# Tuning a minibinder against a head-tail joining protein

The target was a head-tail joining protein from a viral metagenome.

Target sequence: MGFATARSGAVASVFNNMGAAATFIPLSGNAVSCTVRLKHEDAALPGGYEALVQARKYTIRYQISDINRNVYDGEYFEISGTRYYCGEMIDTENPDLTRKVAVTIE

Starting binder: HHHHSSSKVKKLIKKVQKKEKKLLKAVKKKASKKELKKVIKDANDEITDEMLDALEEEDLTQEDLQEIMNIFLKFSMMKDIKDAIKAAAKQ

Folding the sequences together gives this model.
């Protein structure tokens, strides 16, 4: 097994064990089943003050093997009945393996 | 024998050590199960992001990949509350 395959397999293993099942809803075409990494930007702050100051902000990291493109405004991920609407893309170290998008609950 | 860990692997190791210390402290002060689950969840979330960032590093070596996957295996085996309590109690 070559290094590139071992690396992508390692990424997939992390998502399969540590990620969440999601459905990606594109503007056109069929919904896509995927495994994503949802990060809660306002979690764990003392007093809860920062959680209430601005709209709750999240990021979703997804695998290119699940969604082989950027995602755009108007598209959303559904995780456990909650819709996370796509905003701006956020750089990752290797965009051929994973990509990140800022998302908001509406 | 000689190994040069990448900066992201070193950062991952430091974060794992920090989260293990935080979990141990919570166990020693007899934190509730709800608080322990939150500490474990927060640790898992932060370590997972660092793991993915390290795996994506441009200069990643085979030794780095193996080190990350050893950390992943150890961490995924300790992620539920029972395993976290056992690990902390051995301290």
């Amino acid at each position: 097994m070559g290094f590139a395959t071992a690396r992508s397999g390692a990424v997939a293993s992390v998502f399969n064990n540590m990620g969440a099942a999601a459905t990606f809803i594109p503007l056109s075409g069929n919904a896509v089943s995927c495994t994503v990494r949802l990060k809660h930007e306002d979690a764990a702050l003392p007093g809860g003050y920062e959680a209430l100051v601005q709209a709750r902000k999240y990021t979703i990291r997804y695998q290119i093997s699940d969604i082989n493109r950027n995602v755009y405004d108007g598209e959303y991920f559904e995780i456990s009945g909650t819709r996370y609407y796509c905003g701006e893309m956020i750089d990752t170290e290797n965009p051929d393996l994973t990509r990140k998008v800022a998302v908001t609950i509406e | 024998h000689h190994h040069h860990s990448s900066s992201k692997v070193k950062k991952l190791i430091k974060k794992v050590q920090k989260k293990e210390k935080k979990l141990l402290k919570a166990v020693k002060k007899k934190a509730s199960k709800k608080e322990l689950k939150k500490v474990i969840k927060d640790a898992n979330d932060e370590i997972t992001d660092e793991m993915l960032d390290a795996l994506e590093e441009e200069d990643l070596t085979q030794e780095d990949l193996q080190e990350i996957m050893n950390i992943f295996l150890k961490f995924s085996m300790m992620k539920d509350i029972k395993d976290a309590i056992k690990a902390a109690a051995k301290q």

All structures and outcomes here were computed, and none was tested experimentally.

## Helix 2 and the adjoining loop

The first step made D45→Y in binder helix 2 and E57→L in the following loop. D45 had formed a salt bridge with target R37, and the E57 backbone had hydrogen-bonded to target R7. The variant was predicted to bind far worse than the starting design, which remained the reference. No reliable pose emerged, so neither substitution could be singled out.

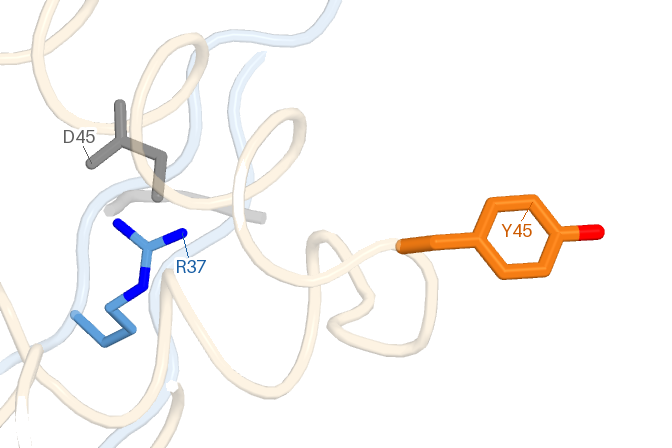
D45→Y overlaid on the earlier pose beside target R37, with the old side chain gray, the new one orange and the target blue. Only one of the repeated predictions is pictured each time, with dashes for its possible hydrogen bonds; the text goes by what most predictions agree on, which may be fewer bonds.

Next came L52→P in helix 2, with Q62→E and L65→G in helix 3. L52 had rested against target V11, V14, F15 and R61, and L65 against target F3, A6 and R7, while Q62 grazed that same F3. Set against this variant, the reference was by far the better predicted binder. The complex could not be placed with confidence. Proline and glycine both destabilize helices, and probably cost hydrophobic packing too.

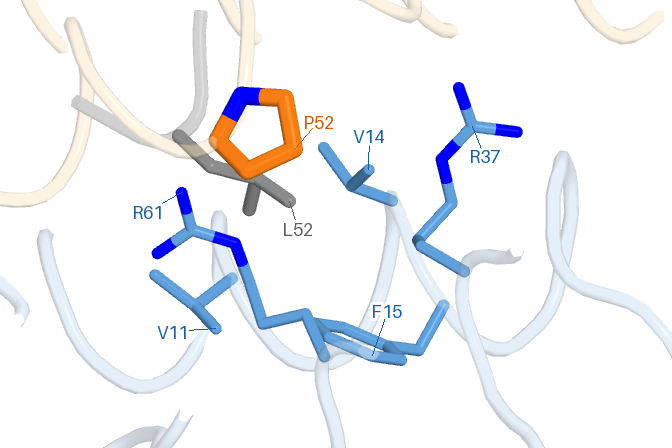
L52→P with target V11, V14, F15, R37 and R61.

Step 3 combined L55→I, E56→K and Q62→R. Late in helix 2, L55 had covered target A10 and V11, while E56 paired with target R61 and hydrogen-bonded to target T98 and the E93 and N94 backbone. Under these substitutions, predicted affinity fell sharply. I55 kept the leucine's contacts and R62 lay against target F3. K56 found hydrogen bonds but put positive charge beside target R61, a likely source of repulsion.

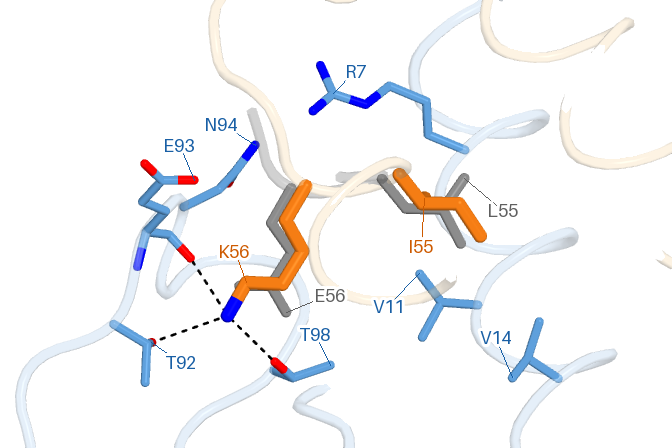
E56→K and L55→I with target R7, V11, V14, T92, E93, N94 and T98.

Step 4 made L52→Q and L65→W, replacing the leucines over target V14 and F3, respectively. This pair was modelled as binding far worse, with no dependable pose. Burying a polar amide may have been costly, or tryptophan may have been too bulky.

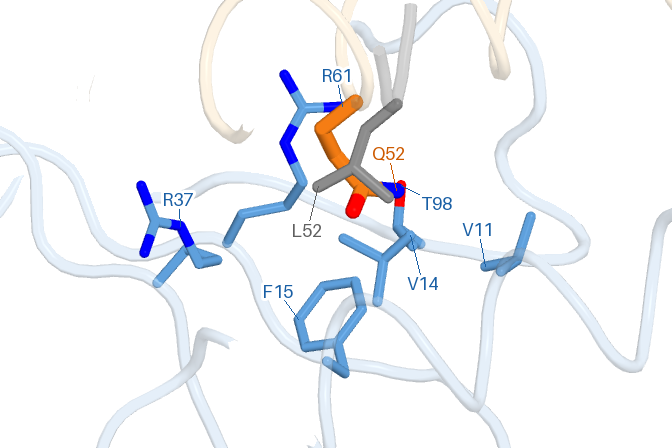
L52→Q with target V11, V14, F15, R37, R61 and T98.

## The target helix and neighbouring basic strands

Step 5 paired K38→E, at a helix 2 position without steady target contact, with F72→Y in helix 3. F72 had lain across target S13, V14, N17 and M18. With both in place, the reference was roughly matched in predicted binding, and was retained. Y72 hydrogen-bonded to target S13 and N17, while binder N44 lost target M18, perhaps an even trade.

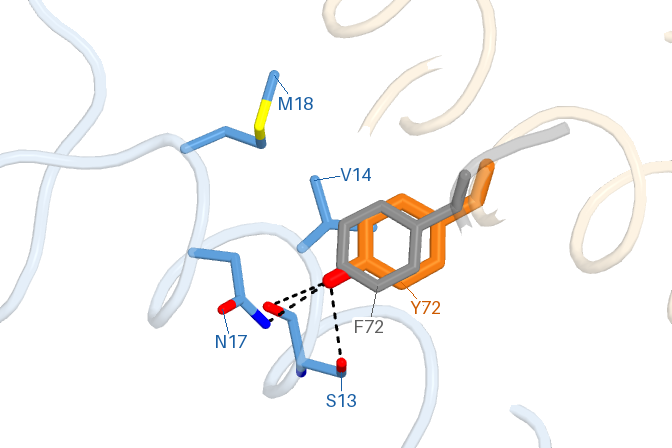
F72→Y with target S13, V14, N17 and M18.

Step 6 introduced D49→I, E56→V and L60→A. D49 had formed salt bridges with target R37 and K39, E56 had paired with target R61, and loop residue L60 had leaned on target F3 and R7. Computed affinity dropped steeply, and the binding mode became uncertain. Removing acids from a basic surface while trimming the loop's packing plausibly explained it.

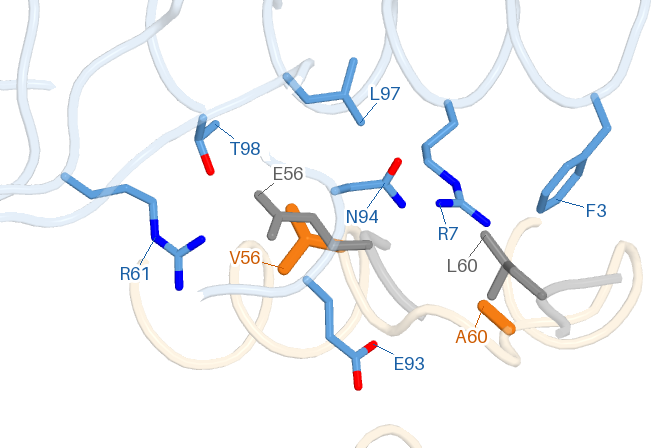
E56→V and L60→A with target F3, R7, R61, E93, N94, L97 and T98.

Step 7 made D45→Q, at the salt bridge to target R37, and F72→L, over the target helix. The variant was predicted to bind about as well, and was not kept. Q45 retained only the backbone hydrogen bond and L72 lost target N17, but binder M51 settled onto target V14 and M18, possibly compensating.

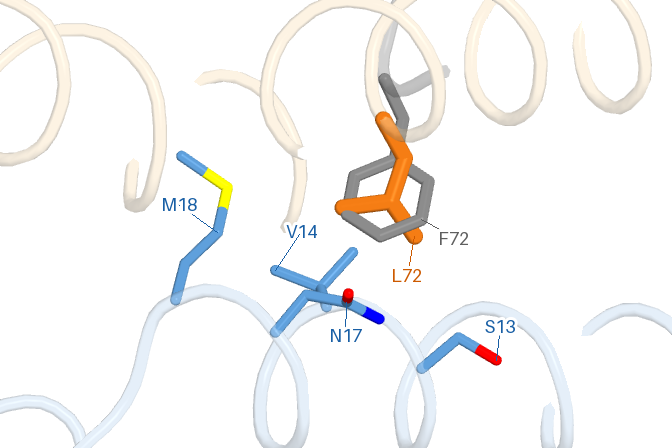
F72→L with target S13, V14, N17 and M18.

Step 8 brought D49→E, lengthening the acid facing target R37 and K39, and F75→W, enlarging the helix 3 ring on target M18. With these made, the reference was outperformed in predicted binding, and the variant replaced it. E49 bridged target R37 and R61, whereas W75 only brushed target M18. The longer acid may have reached the basic strands more comfortably, though its effect was not isolated.

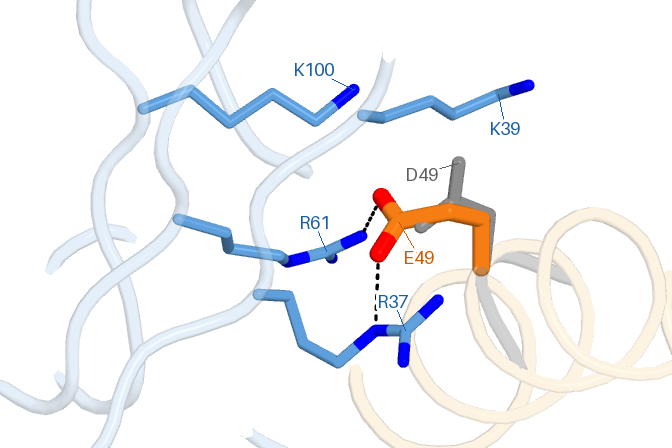
D49→E with target R37, K39, R61 and K100.

Step 9 added K41→R and L52→F in helix 2. K41 had no steady partner, and L52 sat against target V11, V14, F15 and R61. Under this pair, predicted affinity rose, and both were carried forward. R41 reached target H40, and F52 added target R37 to the leucine's contacts, although E49 lost its bridge to that arginine. Fuller packing at either position could have accounted for the gain.

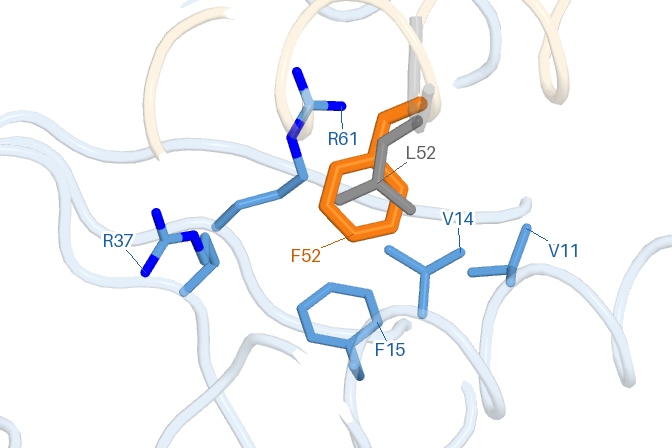
L52→F with target V11, V14, F15, R37 and R61.

## Around target V14, N17 and M18

Step 10 made N44→W, L60→V and F72→H. N44 in helix 2 had touched target M18 and R37, L60 target F3 and R7, and F72 target S13, V14 and N17. The prediction was for much weaker binding. Yet W44 kept target M18, V60 kept its partners, and H72 hydrogen-bonded to target N17. Apart from a lost backbone hydrogen bond to target R37, the contacts explained little.

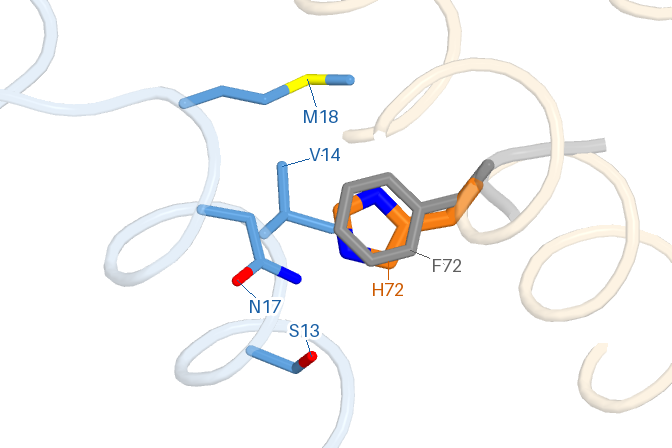
F72→H with target S13, V14, N17 and M18.

Step 11 tried M69→Q and K79→L in helix 3, where the old residues touched target A10 and N17, respectively. The reference remained the better predicted binder. Q69 still met the alanine, while L79 had no steady contact. A polar amide may have suited that small hydrophobic spot less well than methionine.

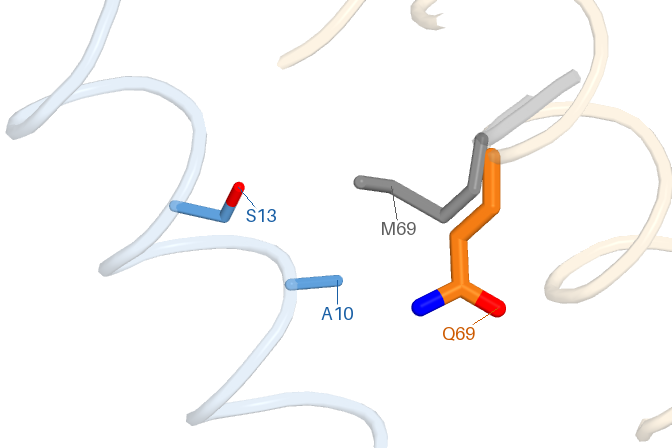
M69→Q with target A10 and S13.

Step 12 combined L55→I, over target A10 and V11, E56→A, in the network around target R61 and T98, and F72→Y, beside target V14. Modelled affinity went down markedly. I55 touched only target R7, A56 lost the salt bridge and hydrogen bonds, and Y72 bonded to target S13 and N17. Since tyrosine had been tolerated earlier, the helix 2 substitutions were the likelier cause.

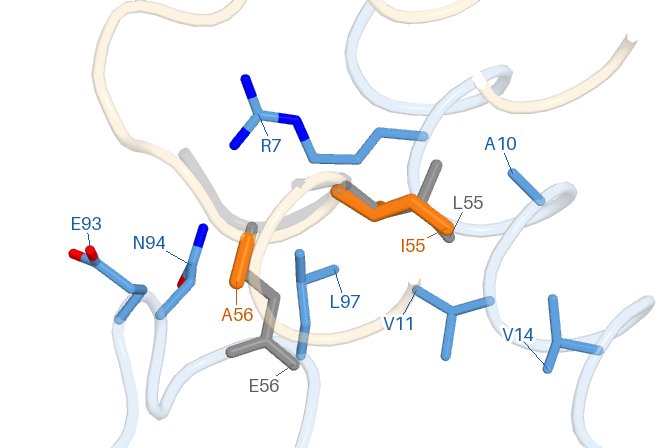
E56→A and L55→I with target R7, A10, V11, V14, E93, N94 and L97.

Step 13 made F72→I and K79→L, replacing residues that both touched target N17. This variant was expected to bind about the same, so the reference stood. I72 met target V14 and M18, and binder T48 gained contacts nearby, perhaps offsetting the lost bridge from binder D53 to target R61. The tolerance of K79→L here pointed to M69→Q as the liability in step 11.

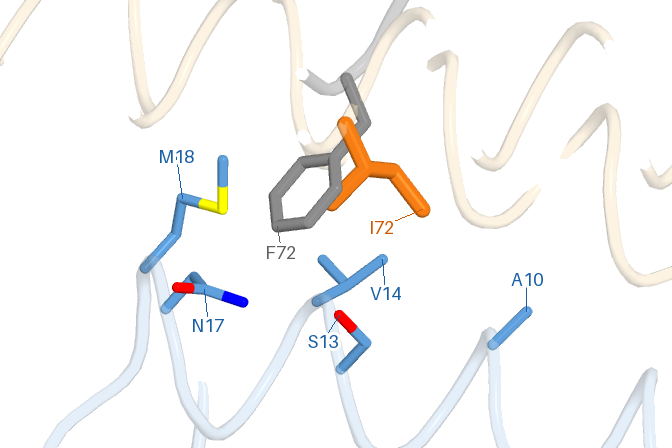
F72→I with target A10, S13, V14, N17 and M18.

Step 14 repeated F72→I against the target helix, now with K90→P in the binder's tail, which had no steady contact. The reference was again matched in predicted binding, and again stayed. I72 touched only target V14 and P90 remained uninvolved. Binder S76 picked up target N17 and F52 reached target T98, suggesting that the interface could adjust around a smaller residue at 72.

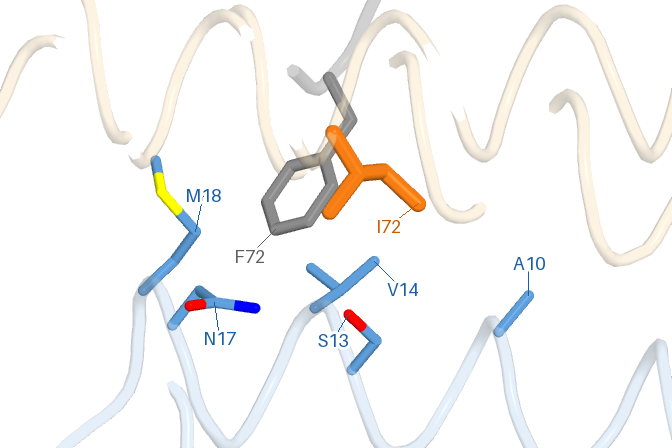
F72→I beside target A10, S13, V14, N17 and M18.

## The flanks at target K39 and F3, and the E93 loop

Step 15 made D45→P, E46→D and E49→D. In the reference, these acids had formed salt bridges with the target: D45 with R37, E46 with K39, and E49 with R61 and K100. Under the three substitutions, predicted affinity fell a long way, and no trustworthy pose remained. Proline probably distorted helix 2, and the shorter acids may have lacked reach.

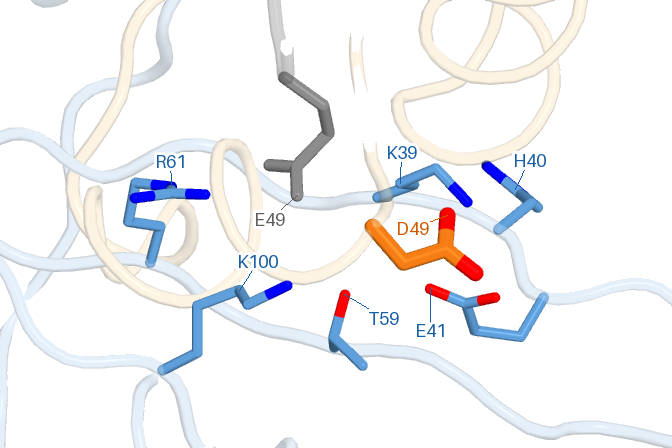
E49→D overlaid on the earlier pose, with target K39, H40, E41, T59, R61 and K100.

Step 16 paired E46→N, at the bridge to target K39, with Q62→P, against target F3. Predicted binding came out about the same, and the variant was not adopted. N46 merely grazed the lysine, suggesting a dispensable bridge, and P62 still lay on target F3. Proline was probably tolerated because a helix's first turn does not need its backbone NH.

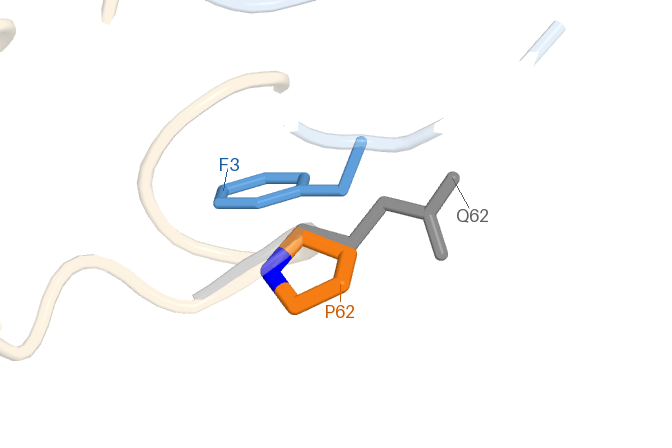
Q62→P with target F3.

Step 17 combined Q62→P, F72→I and K82→L along helix 3. Q62 had touched target F3, F72 target S13, V14 and N17, and K82 nothing steadily on the target. Together they outperformed the reference in predicted binding and were kept. P62 held target F3, I72 held target V14, and binder T48 gained target V14, M18 and R37. Only L82 was untried, yet it made no steady target contact, and T48 had made the same gains in step 13. The contacts thus left the improvement unexplained.

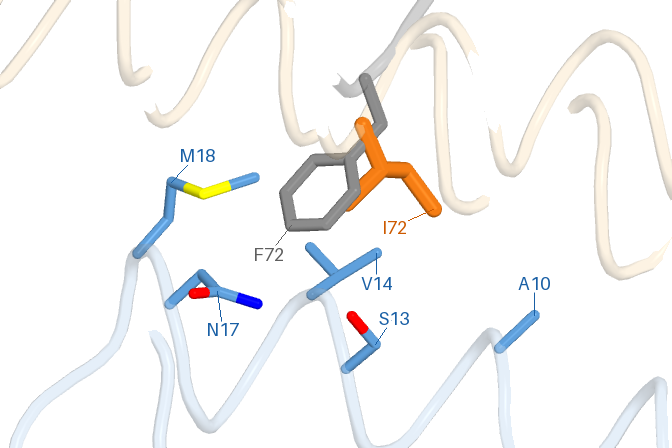
F72→I among target A10, S13, V14, N17 and M18.

Step 18 made L55→M, E56→D and I72→V. L55 had covered target A10 and V11, E56 had engaged target R61, T98 and the E93 loop, and I72 had touched target V14. Under this set, computed affinity dropped heavily. M55 preserved its contacts and V72 shifted to target N17. D56 still met target E93 and N94 but lost R61 and T98, suggesting that charge without length was insufficient.

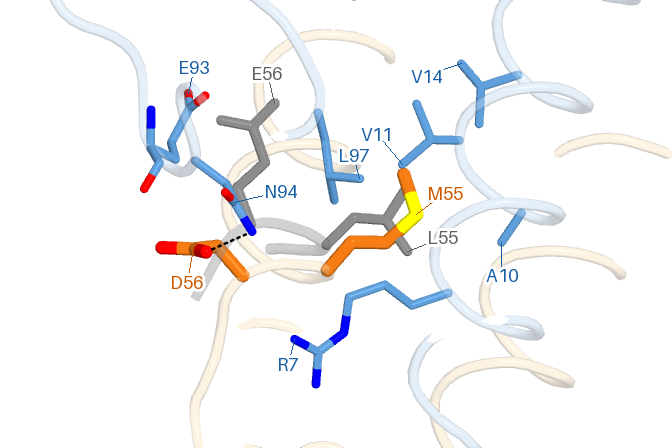
E56→D and L55→M with target R7, A10, V11, V14, E93, N94 and L97.

## The whole interface

The best design came from step 17 and was predicted to bind far better than the start. It carried K41→R, D49→E, L52→F, Q62→P, F72→I, F75→W and K82→L.

Final binder: HHHHSSSKVKKLIKKVQKKEKKLLKAVKKKASKKELKKVIRDANDEITEEMFDALEEEDLTPEDLQEIMNIILKWSMMKDILDAIKAAAKQ

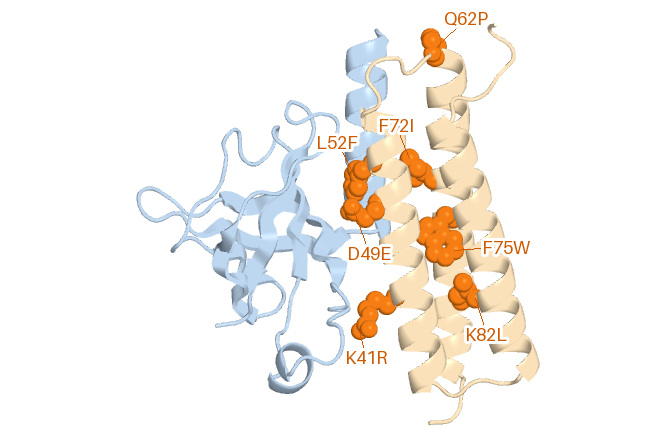
The final complex, with the target pale blue, the binder pale orange and side chains that differ from the start as orange spheres.

The predictions favored a hydrophobic face along the target helix, bordered by acids reaching the basic strands. Glutamate at binder position 56 was the clearest preference: every variant replacing it fared far worse, although each carried other substitutions. Glutamate at 49, facing target R61 and K100, and phenylalanine at 52, over target V14 and F15, arrived in improved variants alongside W75 and R41, respectively. Binder L55, L60, L65 and M69 supplied nonpolar cover from target F3 to V11.

Binder position 72 accepted several aromatic or aliphatic residues, and the charge at either 45 or 46 appeared expendable. The predictions disfavored variants with proline inside helix 2, glycine or tryptophan at 65, smaller residues at 60, glutamine at 52 or 69, or a shortened, neutral or positive side chain at 56.